User: The target is a bacterial HIT family protein.

Target sequence: MIAANPNCQFCTLPLSRCLRESDTCFTIHDAYPVTPLHTLIIPKRHVETYFDLNLEERRDVERHLMAERRAIITADCLVTGFNIGINCGEAAGQTVMHCHIHLIPRRSGDMDDPRGGVRGVLPDKRIY

Starting minibinder sequence: SPPLMIEKDGVLVVDLPAYSNEEYDLFAVKYNGRWYEVYVNGDEIEGIETDEEIKELILRLAKELEALQ

The predicted pose of the binder on its target:
Amino acid sequence: MIAANPNCQFCTLPLSRCLRESDTCFTIHDAYPVTPLHTLIIPKRHVETYFDLNLEERRDVERHLMAERRAIITADCLVTGFNIGINCGEAAGQTVMHCHIHLIPRRSGDMDDPRGGVRGVLPDKRIY
Amino acid sequence: SPPLMIEKDGVLVVDLPAYSNEEYDLFAVKYNGRWYEVYVNGDEIEGIETDEEIKELILRLAKELEALQ
Repeated sequence: MIAANPNCQFCTLPLSRCLRESDTCFTIHDAYPVTPLHTLIIPKRHVETYFDLNLEERRDVERHLMAERRAIITADCLVTGFNIGINCGEAAGQTVMHCHIHLIPRRSGDMDDPRGGVRGVLPDKRIY
Repeated sequence: SPPLMIEKDGVLVVDLPAYSNEEYDLFAVKYNGRWYEVYVNGDEIEGIETDEEIKELILRLAKELEALQ
């Protein structure tokens, strides 16, 4: 039985609209994409962070990451990189308290200087 | 083999038909050094805030891409 919260937007999402569904996870496009085809991988079970996932769920997340990456680069050859990230806890900027993994396609020139990548979660620390 | 795309007047429009549906056609648009996820349904456009001249250009290029299908 998969845990659910009736007030959670991810628990109540009609899965007929998802990009890909598996036993424990599904994918959708982010409603506020950072870049075109910004994708979310979301466990079906209502758990708060990545650290709450069980082994089966973590393996399923990996499968979704690989499948969505392949689909994205097939659809758009200008995608030459990705950022993968998870906001775990309010201190890290999590606002929806249902675990979701961000897969963000990157294209040459999509920002002036992309060096540092995920270090940019603290903008003053991106470049060292 | 390469995906259909058009660049004109500093606007690059890339067709993403694998992610389009009956409600909208999806495009990746590069303009002013940024990339936008743009949704088109008829003459309606969502996903980019810019002046109407640029929106009209995007719509025209999107329609040209669809005509190449």

Everything said here about structures and binding comes from computational prediction rather than measurement.

The first mutant changes Y to N at position 19 of the binder, where the loop tyrosine rests against target L19, H29, L37 and A75. What happens?

Expert: The edit is predicted to impair binding, and the binder can no longer be placed reliably on the target. A small polar amide probably cannot replace an aromatic ring on this largely nonpolar patch. The starting sequence remains the working design.

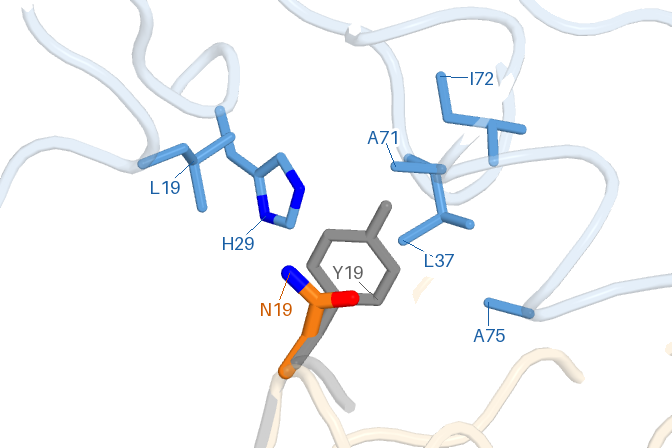
Y to N at position 19, overlaid on the earlier pose, with the old side chain gray, the new one orange and target L19, H29, L37, A71, I72 and A75 blue. Throughout, dashed lines are the polar contacts of just the one model drawn; some don't hold up in repeat predictions, and the text doesn't count them.

User: Binder K63, in the helix, has no steady contact with the target. What about K to R at position 63?

Expert: This mutant is a poorer predicted binder, and its placement is uncertain. The contacts do not explain why such a conservative edit matters. K63 stays.

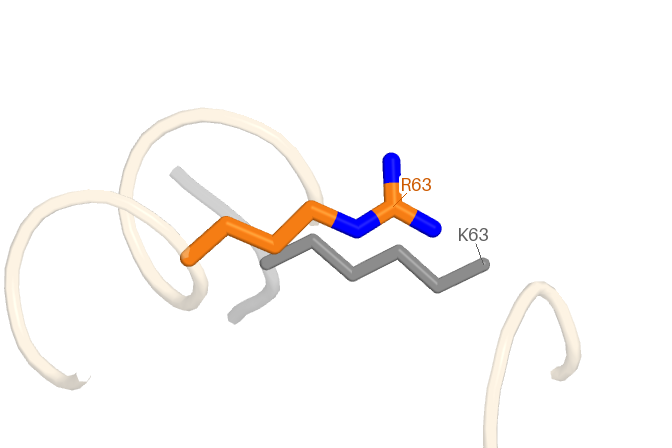
K to R at position 63, with no target residue near enough to draw.

User: Back at the tyrosine that touches target L19, H29, L37 and A75, what does Y to S at position 19 do?

Expert: It is predicted to destabilize the complex, and no dependable pose emerges. Serine, like asparagine, likely offers too little surface to cover the patch, so the working design keeps Y19.

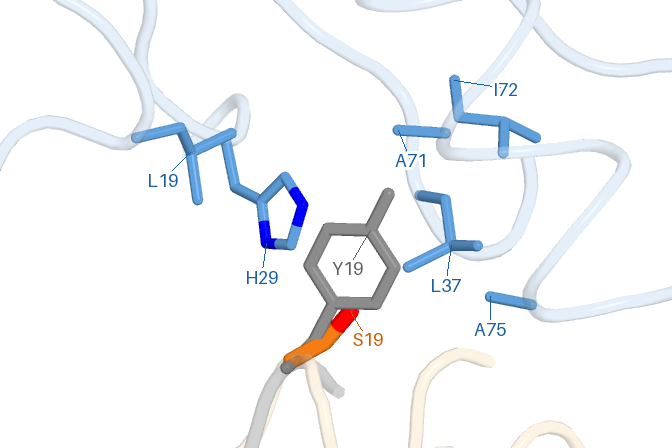
Y to S at position 19, overlaid on the earlier pose, with target L19, H29, L37 and A75.

User: And L to R at position 4? That loop leucine makes no consistent target contact.

Expert: The edit is predicted to improve binding and joins the working design. Binder R4 finds no steady partner either, although binder L16 now also touches target A75. Any benefit seems indirect, and the contacts leave its cause open.

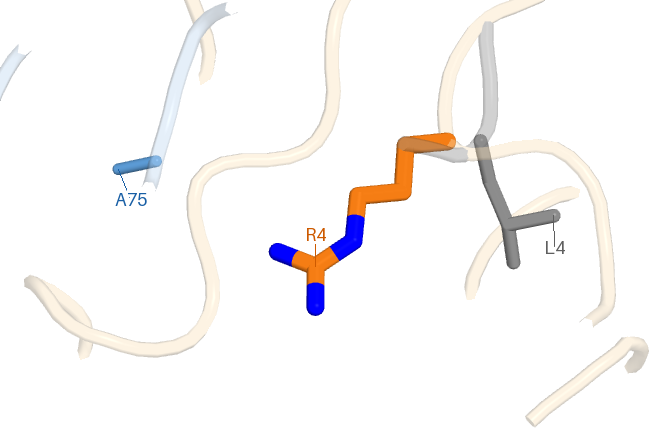
L to R at position 4, with target A75.

User: Binder L16 sits in a loop against target L37, A75 and D76. How does L to Y at position 16 fare?

Expert: This mutant is a far better predicted binder and becomes the working design. Y16 lies against target P36, L37 and D76 and hydrogen bonds to D76. Tyrosine plausibly suits this spot because its ring covers nonpolar surface while its hydroxyl can pair with the carboxylate.

The pose also shifts, which may contribute. Binder P2 now meets target C77 and L78, and binder P3 meets target D76. Binder M5 and W35 both leave target L78, and W35 also loses target R107.

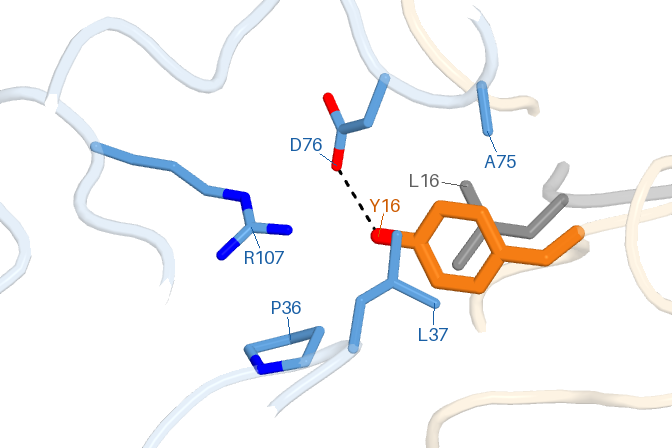
L to Y at position 16, with target P36, L37, A75, D76 and R107.

User: At the binder's N terminus, S1 now shares a backbone hydrogen bond with target C77. What follows from S to V at position 1?

Expert: Predicted binding is about the same, so S1 stays. Valine only grazes target A75, D76 and C77, while binder Y24 gains a hydrogen bond to the backbone of target S16. The terminal bond may matter little, or the new one may offset its loss.

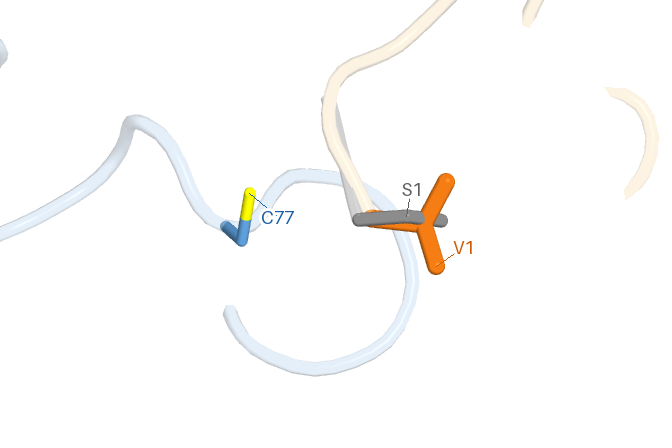
S to V at position 1, with target C77.

User: In the working design, E37 on the fourth strand touches target H29 and hydrogen bonds to it. What about E to N at position 37?

Expert: The edit is predicted to stabilize the complex and is carried forward. N37 hydrogen bonds to the backbone of target D30 and rests on target P33. An amide can donate a hydrogen bond, which a carboxylate cannot, and removing a negative charge near the acidic D30 may also help.

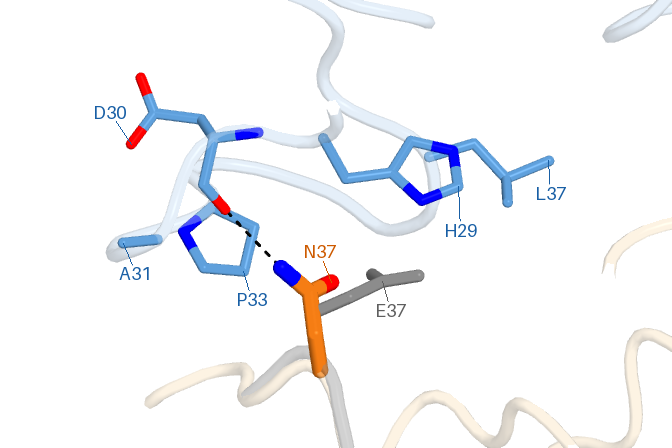
E to N at position 37, with target H29, D30, A31, P33 and L37.

User: Binder Y16 now contacts target P36, L37 and D76, with hydrogen bonds to D76 and R107. What does Y to T at position 16 do?

Expert: It is predicted to impair binding severely, leaving no reliable pose. Threonine has a hydroxyl too, but is probably too short to reach those polar partners or cover the nonpolar ones. Y16 is retained.

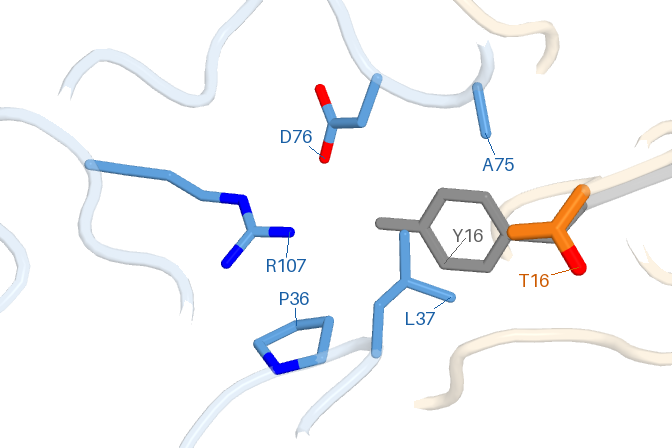
Y to T at position 16, with target P36, L37, A75, D76 and R107.

User: How about Y to E at position 16, replacing the same ring by target P36, L37, D76 and R107?

Expert: The result is a far poorer predicted binder, and it is set aside. Its position on the target is unresolved. Glutamate could in principle pair with target R107, but it likely loses the ring's packing and brings a repelling charge toward target D76.

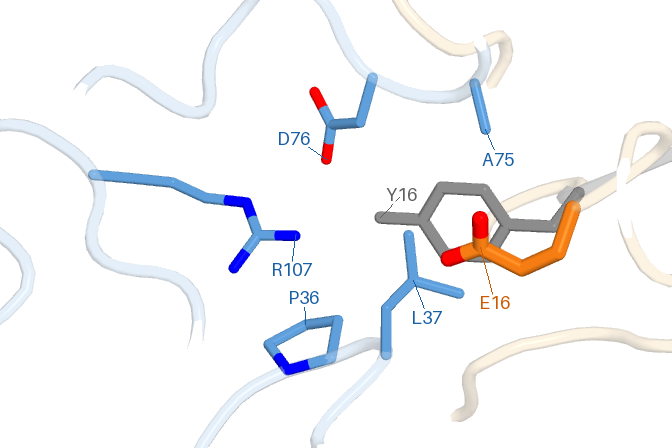
Y to E at position 16, with target P36, L37, A75, D76 and R107.

User: And Y to N at position 16, starting from those same tyrosine contacts?

Expert: This edit is predicted to destabilize the complex greatly, so Y16 remains. N16 merely brushes target L37. The ability to hydrogen bond appears to be of little use here without tyrosine's reach and nonpolar surface.

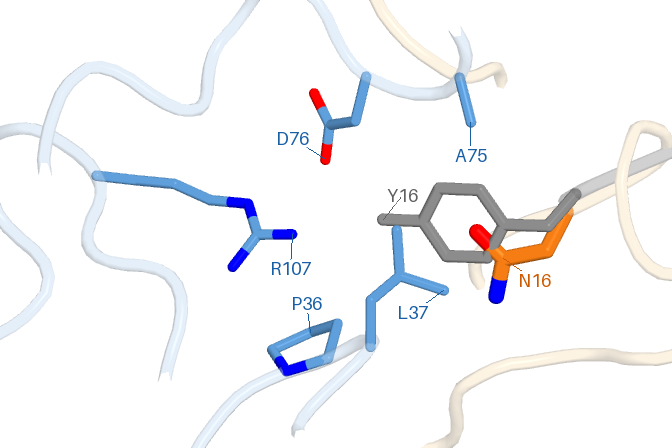
Y to N at position 16, with target P36, L37, A75, D76 and R107.

User: Binder N37 bonds to the backbone of target D30 and touches target P33. What happens with N to H at position 37?

Expert: The mutant is a comparable predicted binder, and the working design keeps N37. Histidine fits against target H29, P33, L37 and H38 and hydrogen bonds to the backbones of D30 and L37. The broader contact brings no clear gain, which suggests that what counts is a largely neutral hydrogen bond donor, as both residues provide.

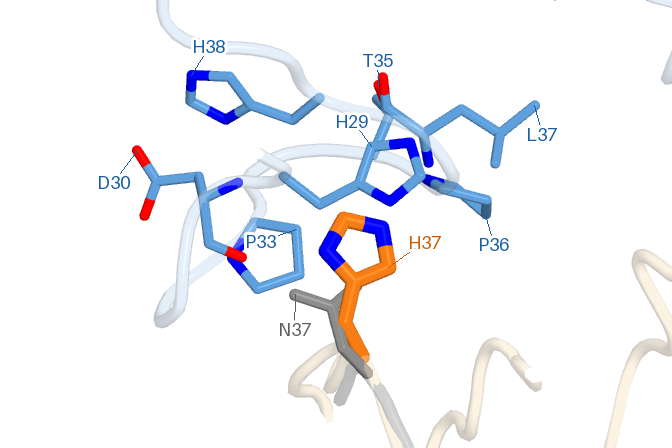
N to H at position 37, with target H29, D30, P33, L37 and H38.

User: What about S to R at position 1, where the serine's backbone bonds to that of target C77?

Expert: The predicted stability of the complex is essentially unchanged, and the edit is not adopted. R1 makes the same backbone bond, which presumably has no need for the serine side chain.

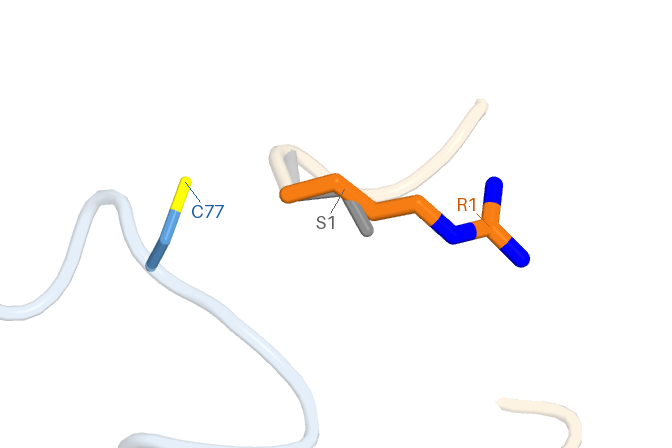
S to R at position 1, with target C77.

User: Binder Y16 still lies on target P36, L37 and D76 and bonds to D76 and R107. How does Y to L at position 16 turn out?

Expert: Restoring leucine is predicted to impair binding, so tyrosine stays. L16 touches only target L37, while binder A18 picks up target A75. The setback is smaller than with threonine, glutamate or asparagine, probably because leucine preserves some nonpolar packing even though the hydrogen bonds are gone.

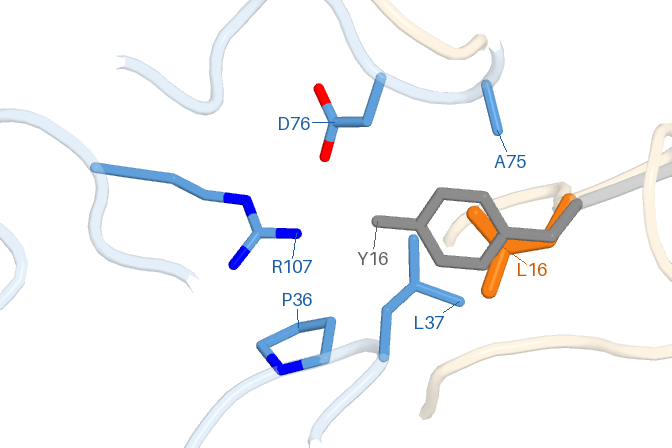
Y to L at position 16, with target P36, L37, A75, D76 and R107.

User: What does N to D at position 37 do, given the asparagine's contacts with target P33 and the backbone of target D30?

Expert: It gives a much poorer predicted binder and is dropped. D37 touches target H29, and the backbone bond is lost. Aspartate has nearly the shape of asparagine, so its negative charge and inability to donate a hydrogen bond are the likely causes. That also fits glutamate's weaker showing here.

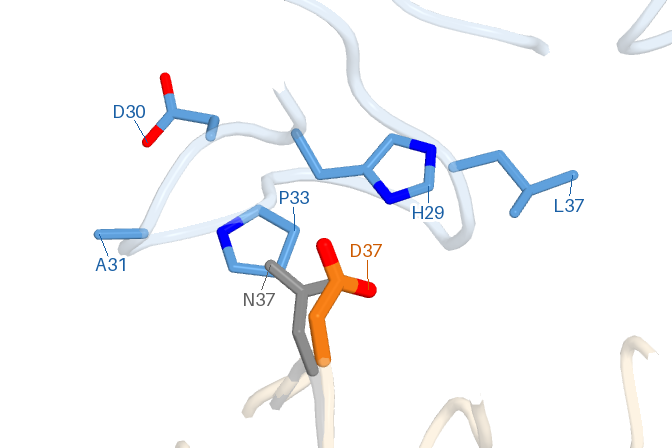
N to D at position 37, with target H29, D30, A31, P33 and L37.

User: Binder Y24, in a loop, hydrogen bonds to the backbone of target S16. What about Y to E at position 24?

Expert: Binding is predicted to stay about level, so Y24 is kept. E24 forms a salt bridge with target R17 instead, and one polar interaction seems to compensate for the other.

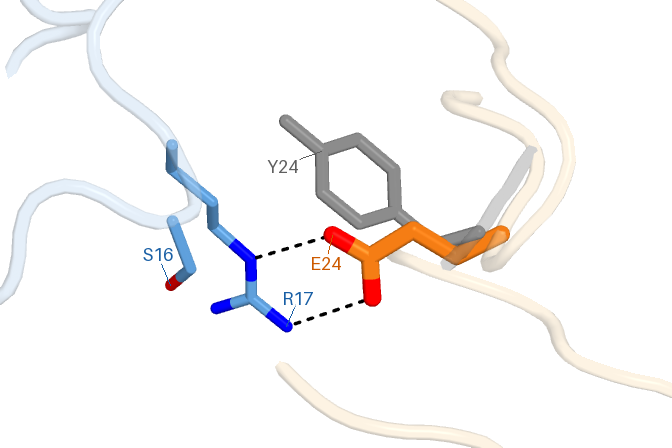
Y to E at position 24, with target S16 and R17.

User: Binder N21 is a loop residue without a regular target partner. What comes of N to S at position 21?

Expert: The mutant is neither a better nor a poorer predicted binder, and N21 stays. Serine also makes no lasting contact, so this swap of small polar residues probably has little bearing on the interface.

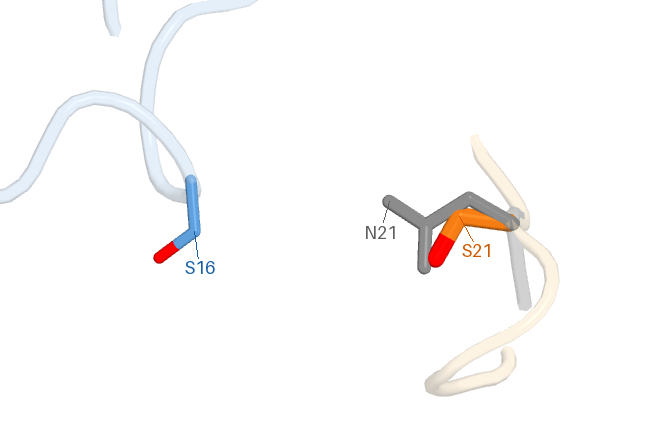
N to S at position 21, with target S16.

User: With N37 in the working design, binder S1 still bonds to the backbone of target C77. What does S to V at position 1 do in this setting?

Expert: Again, predicted binding hardly changes, and S1 is retained. Valine just skims target A75, D76 and C77. No new bond appears elsewhere this time, which suggests that the terminal backbone bond is dispensable.

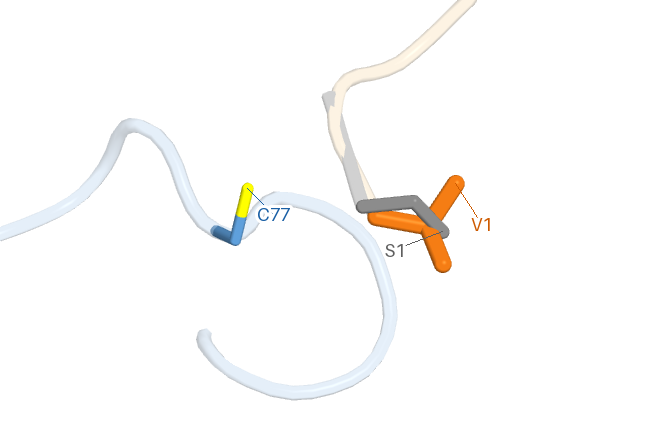
S to V at position 1, with target C77.

User: Which design comes out best overall?

Expert: It is the working design that combines L to R at position 4, L to Y at position 16 and E to N at position 37. It is a far better predicted binder than the starting design, and its interface is modelled with confidence.

Final sequence: SPPRMIEKDGVLVVDYPAYSNEEYDLFAVKYNGRWYNVYVNGDEIEGIETDEEIKELILRLAKELEALQ

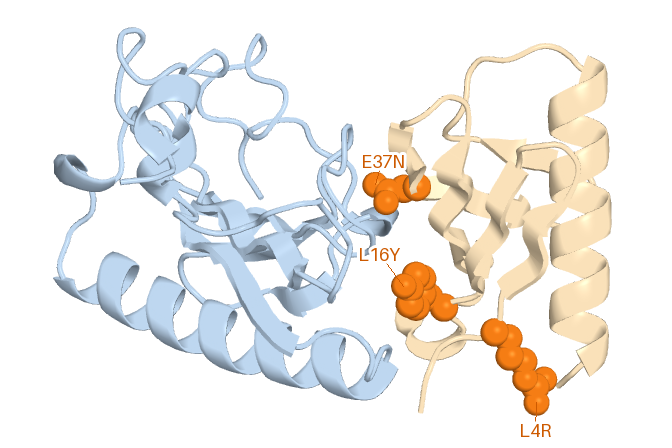
The whole final complex, with the target pale blue, the binder pale orange and the side chains that differ from the start as orange spheres.

User: What does this target want from a binder?

Expert: The predictions favor an interface built on binder positions 16, 19 and 37. At 16, they favor tyrosine, whose ring covers target P36 and L37 and which hydrogen bonds to target D76 and R107. At 19, they favor a large aromatic side chain over target L19, H29, L37 and A75, although tyrosine is compared only with small polar residues. At 37, they favor a neutral donor, asparagine or histidine, that can reach the backbone of target D30.

Around these, binder P2 and P3 lie along target D76 to L78, binder A28 and W35 rest on target P36, and binder Y39 and E46 engage target R17 through packing and a salt bridge, respectively. No mutant tests these supporting positions. Binder positions 1, 21 and 24 tolerate the edits tried, while the preferences for arginine at 4 and lysine at 63 have no clear explanation in the contacts.

For predicted binding, the things to avoid are small polar residues at 16 or 19, acidic residues at 16 or 37 and, less severely, leucine in place of tyrosine at 16.